# Antibody replacements against the pyocin activator PrtN

The target was the phage-related pyocin activator protein PrtN from Neisseriales, or possibly one domain of it.

Target sequence: MSRTAFLLMAQYEKPLIPLESAAADFLGISARLAKERAAAGTLPFPTMRLADSQKAPRLVHVDDLAKWIDETREDARKQWERSQV

The site ran from target F26 to F45, through helical stretches and loops, and took in a helical patch at K67, W68 and E71. The binder was an antibody Fv, numbered here sequentially along each chain.

Starting design: VH: QVQLQQSGPGLVKPSQTLSLTCTVAGGSIRSRLTSWSWIRQPAGKGLEWIGRITYRGRTNYNPSLKSRVTISVDTSKNQFSLRLSSVTAEDTAVYYCARDNYMGIPAYYGMDVWGKGTTVTVSS VL: AIRMTQSPSSLSASVGDRVTITCQASQDIEKTLNWYQQKPGKAPKLLIYVASRLETGVPSRFSGSGFGTDFTFTISSLQPEDIATYYCQQSFGPYLTFGQGTKLEIK

Co-folded model of the target and the binder:
């Protein structure tokens, strides 16, 4: 478990976050758009359902969300370092 | 700077399969915030989206073409490909590949890099 | 499938004119709308994304606006190099669609 995943679990108090919550909190997009992107596989993190049903909610595991956060942070740090030359 | 290099034959006989390849240069096809699209344009007409693929193999196809379209990706060659089966004269067009890329705002995408196009003629 | 309808289909204007092209979606697409320019014999070029944001290197005379179903593309002062066909494109759903295009000519 990464440090970021631990902090996400402290915030959400569960290892699986509803897609709608992750989309609002981290992407700033509507639930409608988030569902379309999940269906297309074009979100910056994977989603899952725990049941074989289109009615089952889409969820995001904190490890996957954390991986995206950490990669984005590293990319931003590298870009910032290049601008300091 | 990413460039898209198209290859494939410009002449295809009716009922055969059209096959085109797009090679990603100056970057990696393994981009988590990118999908790779094919678009076509008959002479004097508008743009028609054919479909897309992510580097992990997730596809979406234009419903009007879905029964005849296969898009594939080969990450080891940094390439994605289009196969369109059972072609007719109505499939004569310029075919483009494009990068549908993250535009700095999550979940908002734009086709910011295009191949130069391949003129494909379906004729006996 | 989300249908995109552009108006007008063609347009003739003089250098220096303000040019306006509209695009209507058959359902609410929020801001998931892009504008492309295609010059004769060339691949399309992305000008505007997220309805209103200019792509890098695009002149400030180009602008876009809209939300939901009704979108507008504007050239504030037409230049000779703006002769092209312009396309809107939605990316809300998994199936991308373009408008039919607007051919812009200089008088």
């Amino acid at each position: 478990m990464s440090r970021t995943a631990f902090l996400l679990m402290a915030q959400y108090e569960k290892p699986l976050i509803p897609l709608e919550s992750a989309a609002a909190d981290f992407l700033g997009i509507s639930a409608r758009l988030a569902k379309e992107r999940a269906a297309a596989g074009t979100l910056p993190f994977p989603t899952m359902r725990l049941a074989d049903s289109q009615k089952a909610p889409r969820l995001v595991h904190v490890d996957d969300l954390a991986k995206w956060i950490d990669e984005t942070r590293e990319d931003a740090r590298k870009q910032w370092e290049r601008s300091q030359v | 700077q990413v460039q898209l290099q198209q290859s494939g034959p410009g002449l295809v006989k009716p009922s055969q399969t059209l096959s085109l390849t797009c090679t990603v240069a100056g970057g990696s096809i393994r981009s988590r915030l990118t999908s790779w699209s094919w678009i076509r344009q008959p002479a004097g007409k508008g743009l028609e989206w054919i479909g897309r693929i992510t580097y992990r193999g997730r596809t979406n196809y234009n419903p009007s073409l879905k029964s005849r379209v296969t898009i594939s990706v080969d990450t080891s060659k940094n390439q994605f490909s289009l196969r369109l089966s059972s072609v007719t004269a109505e499939d004569t067009a310029v075919y483009y590949c494009a990068r549908d890329n993250y535009m700095g705002i999550p979940a908002y995408y734009g086709m910011d890099v295009w191949g130069k196009g391949t003129t494909v003629t379906v004729s006996s | 499938a989300i249908r995109m309808t552009q108006s007008p289909s063609s347009l003739s204007a003089s250098v220096g004119d303000r040019v306006t092209i509209t695009c209507q979606a058959s359902q609410d697409i929020e801001k998931t709308l892009n504008w492309y320019q295609q010059k004769p014999g060339k691949a399309p070029k992305l000008l505007i994304y997220v309805a209103s944001r200019l792509e890098t290197g695009v002149p400030s005379r180009f602008s876009g606006s809209g939300f939901g179903t009704d979108f507008t593309f504007t050239i504030s002062s037409l230049q000779p190099e703006d002769i092209a066909t312009y396309y809107c494109q939605q990316s809300f759903g998994p199936y991308l669609t373009f408008g039919q295009g607007t051919k812009l000519e200089i008088k």

Structures and effects on binding all came from a prediction model, so they are plausible estimates, not measurements. Each variant was compared with its parent, the best design up to that point.

## Light-chain G93N

Light-chain G93N, in CDR-L3, gave a predicted loss in binding. The glycine had only brushed target E36 and R37, whereas asparagine packed against E36. That added contact did not explain the loss; the loop may have depended on a backbone shape that glycine adopts more easily.

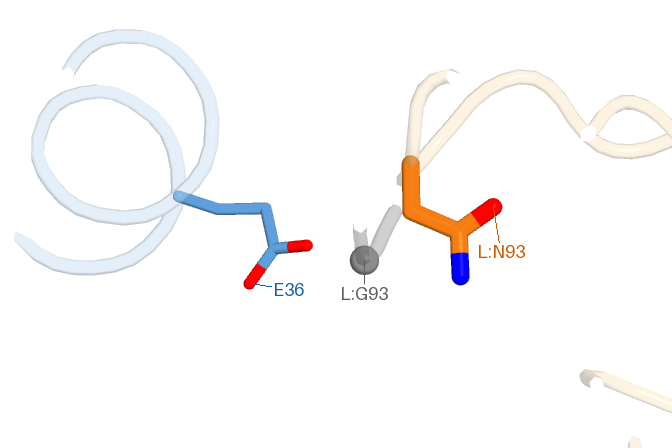
Light-chain G93N beside target E36, with the old side chain gray, the new one orange and target residues blue. Throughout, dashed lines are the polar contacts of just the one model drawn; some don't hold up in repeat predictions, and the text doesn't count them.

## Heavy-chain R58K

With heavy-chain R58K, in CDR-H2, predicted binding was essentially unchanged. Arginine had hydrogen-bonded to the backbone of target A39 and packed against A40 and G41. Lysine kept the charge but only grazed these residues, suggesting that the arginine's contacts contributed little.

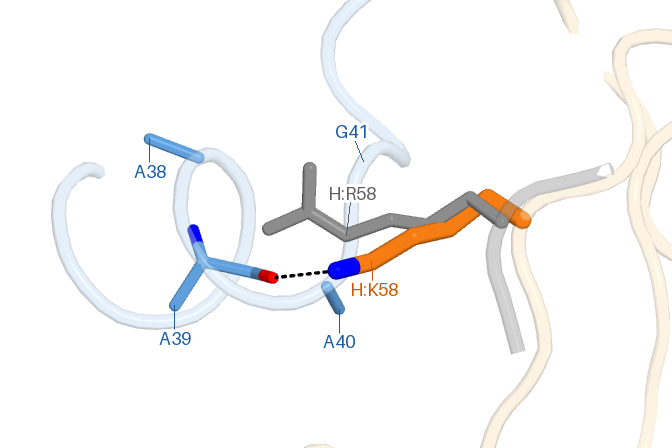
Heavy-chain R58K with target A38, A39, A40 and G41.

## Heavy-chain R58V

Heavy-chain R58V scored level with the parent. Short, uncharged valine gave up the hydrogen bond to target A39 and made only slight contact with A40 and G41. Positive charge, too, appeared dispensable here.

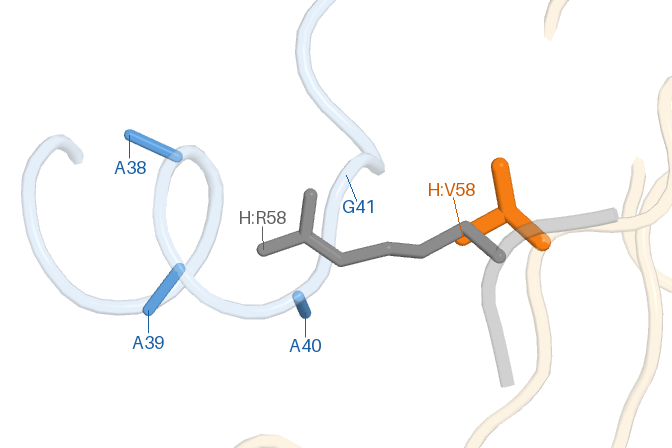
Heavy-chain R58V with target residues A38 to G41.

## Light-chain T32F

Light-chain T32F, in CDR-L1, made the antibody far less likely to bind, by the model. Threonine had packed against target L33, but with phenylalanine the model could not place the antibody reliably. An aromatic ring can pair well with leucine, but this one probably lacked room.

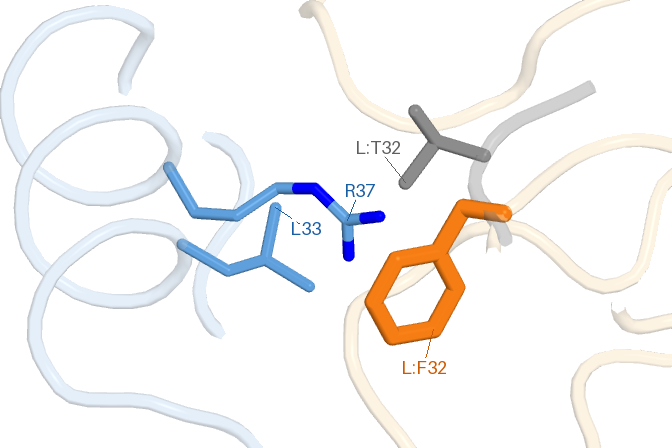
Light-chain T32F with target L33 and R37.

## Heavy-chain R56N

Heavy-chain R56N, in CDR-H2, brought a predicted gain and became the new parent. Neither arginine nor asparagine touched the target consistently, so direct contacts did not account for it. Removing a positive charge from an arginine-rich loop may have helped, or asparagine may have suited the loop's shape.

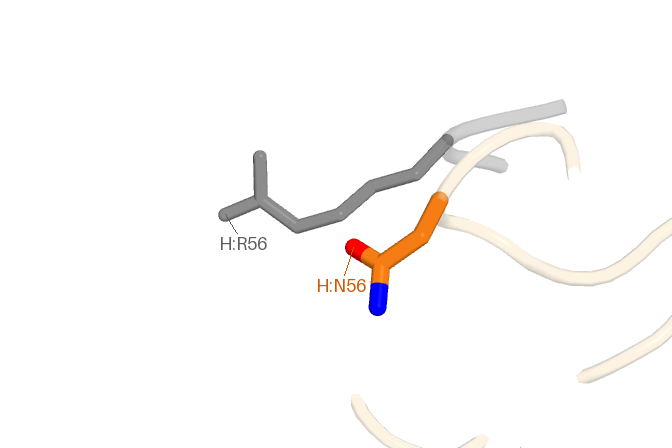
Heavy-chain R56N, with no target residue near enough to be drawn.

## Heavy-chain R58I

On the parent carrying R56N, heavy-chain R58I made no appreciable difference to predicted binding. Arginine's hydrogen bond to the backbone of target A39 gave way to isoleucine packing against G41. A hydrophobic side chain apparently served this stretch of small residues as well as a polar one, and the parent was retained.

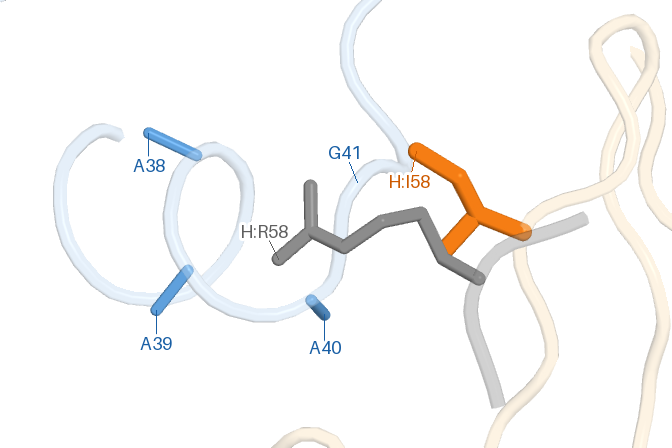
Heavy-chain R58I alongside target A38 to G41.

## Light-chain S91T

Light-chain S91T, in CDR-L3, was predicted to leave binding much as it was. Both serine and threonine hydrogen-bonded to target R37 through their own backbone, which probably explained why the extra methyl group mattered so little. Serine was kept.

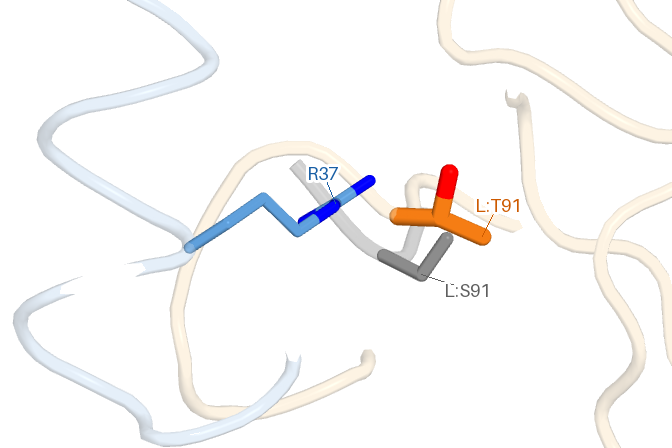
Light-chain S91T with target R37.

## Heavy-chain R32L

Predicted binding was weaker with heavy-chain R32L, in CDR-H1. Arginine had formed a salt bridge with target E71; leucine packed against that glutamate but could not pair with its charge.

Elsewhere, heavy-chain L33 gained packing on target W68, and light-chain P94 on target A40. Heavy-chain R58 lost its hydrogen bond to target A39, and heavy-chain Y109 its packing on target T42. The missing salt bridge was the likeliest cause of the loss, though these shifts may have contributed.

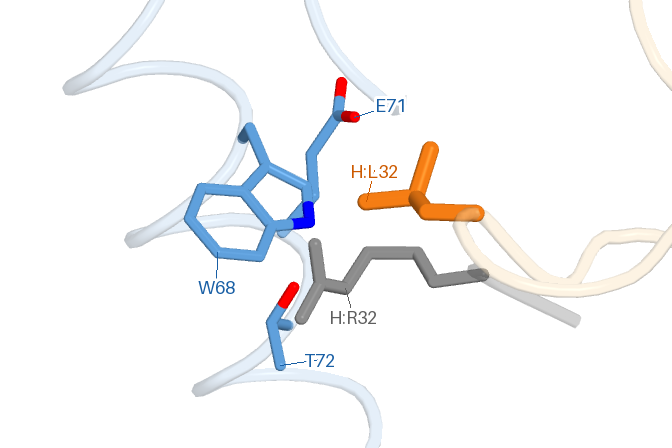
Heavy-chain R32L with target W68, E71 and T72, the old binder overlaid on the new pose.

## Heavy-chain P106I

Heavy-chain P106I, in CDR-H3, caused a large predicted loss. Proline had packed against target L27, which isoleucine scarcely reached. Heavy-chain Y109 also lost both its packing and its hydrogen bond at target T42. Heavy-chain R32 gained packing on target E71, a hydrogen bond to T72 and a salt bridge with D75, but these did not compensate.

Proline restricts the backbone, and the disturbance at Y109 suggested that it had been holding CDR-H3 in shape. Another hydrophobic residue could not necessarily do that job.

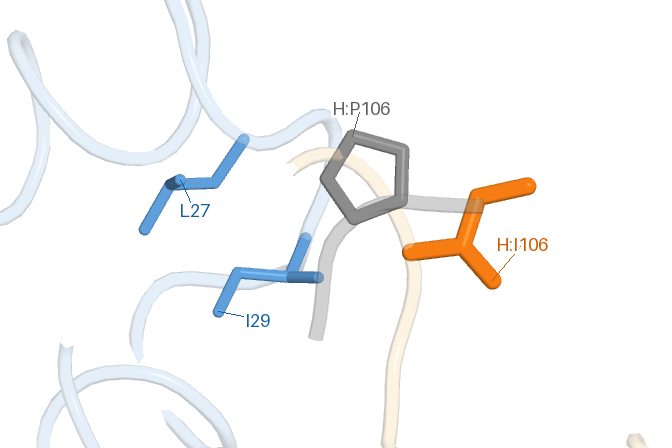
Heavy-chain P106I with target L27 and I29, the old binder overlaid on the new pose.

## Light-chain P94I

Light-chain P94I, in CDR-L3, was predicted to strengthen binding and was carried forward with heavy-chain R56N. Proline had only skimmed target E36 and A40, while isoleucine packed against A39 and A40. Alanines offer a low, nonpolar surface, which the branched side chain probably covered better. Heavy-chain R32 also gained packing on target E71 and a salt bridge with D75, so the benefit may not have been purely local.

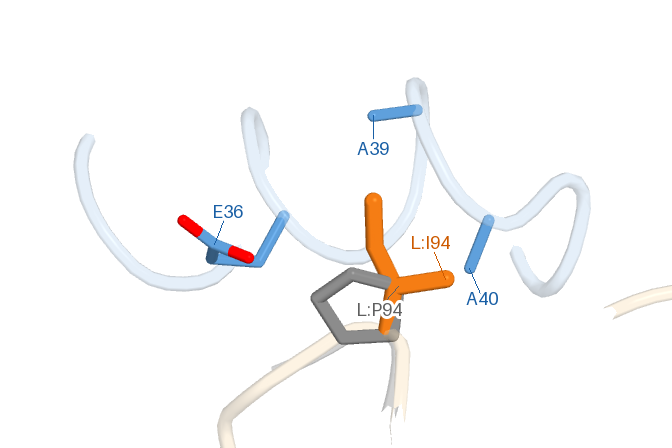
Light-chain P94I with target E36, A39 and A40.

## Heavy-chain Y109F

Heavy-chain Y109F, in CDR-H3, scored above the parent and joined the two retained replacements. Tyrosine had packed against target R37 and hydrogen-bonded to the backbone of T42. Phenylalanine, lacking the hydroxyl, packed against both residues. The ring may have settled better without a polar group to accommodate.

Other contacts moved too. Heavy-chain R32 gave up its packing on target E71 and its salt bridge with D75. It instead packed against target P44 and hydrogen-bonded to its backbone, while approaching the like charge of K67. Heavy-chain P106 lost its packing on target L27.

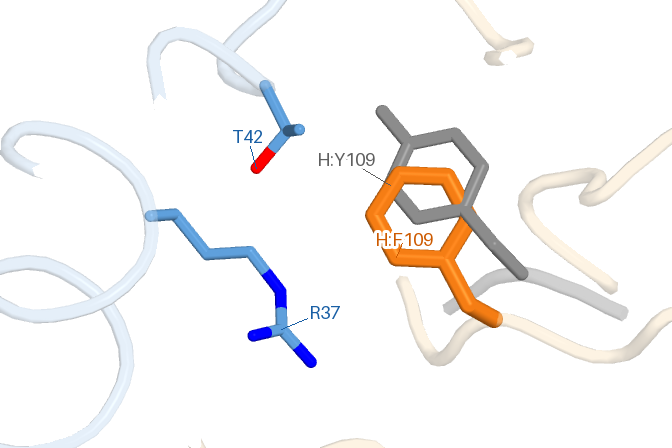
Heavy-chain Y109F with target R37 and T42.

## Heavy-chain R58S

Heavy-chain R58S produced neither a predicted gain nor a loss, and was not kept. Arginine had hydrogen-bonded to the backbone of target A39 and packed against G41; serine lay only loosely against A40 and G41. As with lysine, valine and isoleucine, side-chain identity seemed to matter little here.

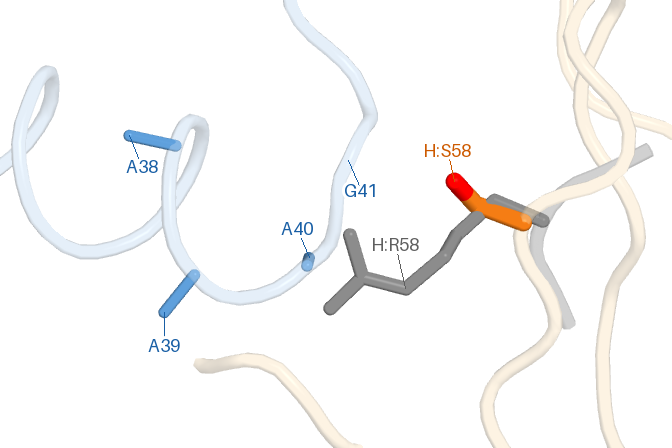
Heavy-chain R58S near target A38 to G41.

## Heavy-chain T54G

By the model, heavy-chain T54G, in CDR-H2, was about as likely to bind as the parent, which stayed in place. Threonine's packing on target T42 disappeared, and glycine made no consistent contact. Nearby heavy-chain N56 gained a hydrogen bond to the backbone of target G41, perhaps offsetting the lost packing.

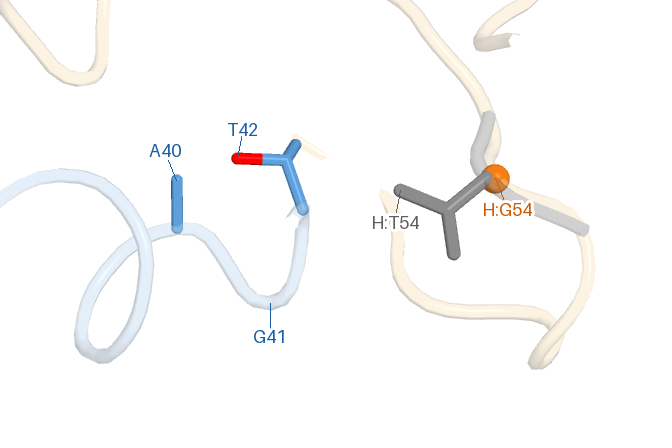
Heavy-chain T54G with target A40, G41 and T42.

## Light-chain T32D

Predicted binding held steady with light-chain T32D. Aspartate exchanged threonine's packing on target L33 for a salt bridge with target R37. Unlike phenylalanine, it was close to threonine in size and apparently fitted, though the cost of shedding water from the charges may have cancelled any benefit. Threonine was retained.

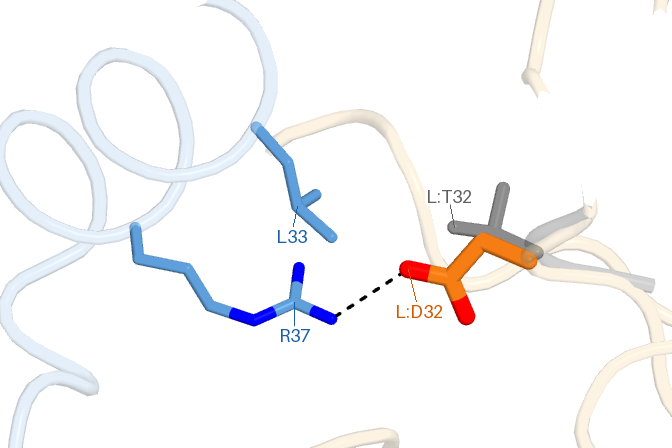
Light-chain T32D with target L33 and R37.

## Light-chain T32W

Light-chain T32W was predicted to weaken binding sharply. Tryptophan packed against target L33, as threonine had, but the antibody shifted on the target. Heavy-chain R32 lost its contacts with target P44, moved away from K67, and gained a hydrogen bond to T72 and a salt bridge with D75. Taken with the phenylalanine and aspartate variants, this suggested that light-chain position 32 tolerated a change in charge but not much added bulk.

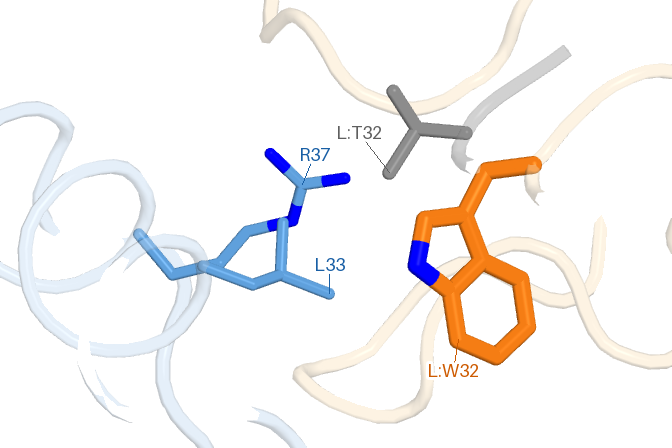
Light-chain T32W with target L33 and R37.

## The final design

The best design combined heavy-chain R56N and Y109F with light-chain P94I. Its predicted binding was much stronger than that of the starting design, and its interface was modelled with confidence.

Final design: VH: QVQLQQSGPGLVKPSQTLSLTCTVAGGSIRSRLTSWSWIRQPAGKGLEWIGRITYNGRTNYNPSLKSRVTISVDTSKNQFSLRLSSVTAEDTAVYYCARDNYMGIPAYFGMDVWGKGTTVTVSS VL: AIRMTQSPSSLSASVGDRVTITCQASQDIEKTLNWYQQKPGKAPKLLIYVASRLETGVPSRFSGSGFGTDFTFTISSLQPEDIATYYCQQSFGIYLTFGQGTKLEIK

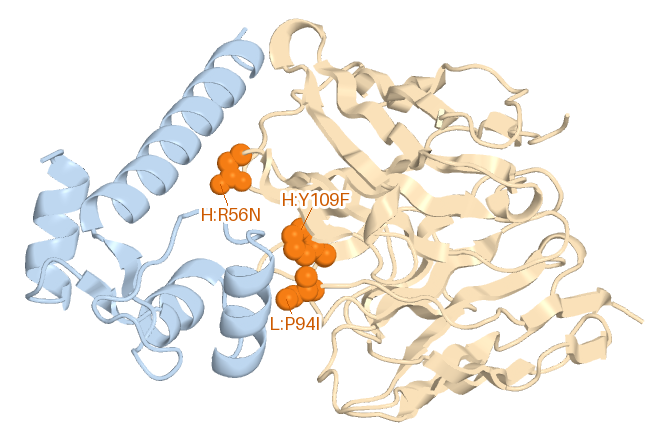
The whole final complex, with the target pale blue, the binder pale orange and side chains that differ from the start shown as orange spheres.

## What PrtN wanted from a binder

The predictions favored nonpolar packing across the middle of the site: phenylalanine at heavy-chain 109 against target R37 and T42, and isoleucine at light-chain 94 against target A39 and A40. They also favored arginine at heavy-chain 32 for target E71, proline at heavy-chain 106 beside target L27 and G28, and a small residue at light-chain 32 near target L33. Glycine was preferred to asparagine at light-chain 93, and asparagine to arginine at heavy-chain 56, for less clear reasons.

Light-chain D28 and E30 formed salt bridges with target R32, and light-chain F92 packed against target R32, L33 and E36. These were never varied, so their importance remained untested. Heavy-chain 58 accepted every replacement tried, while heavy-chain 54 tolerated glycine and light-chain 91 threonine, all without a predicted gain.

The predictions argued most strongly against large aromatic residues at light-chain 32 and against giving up heavy-chain P106, and also against trading the charge of heavy-chain R32 for hydrophobic packing.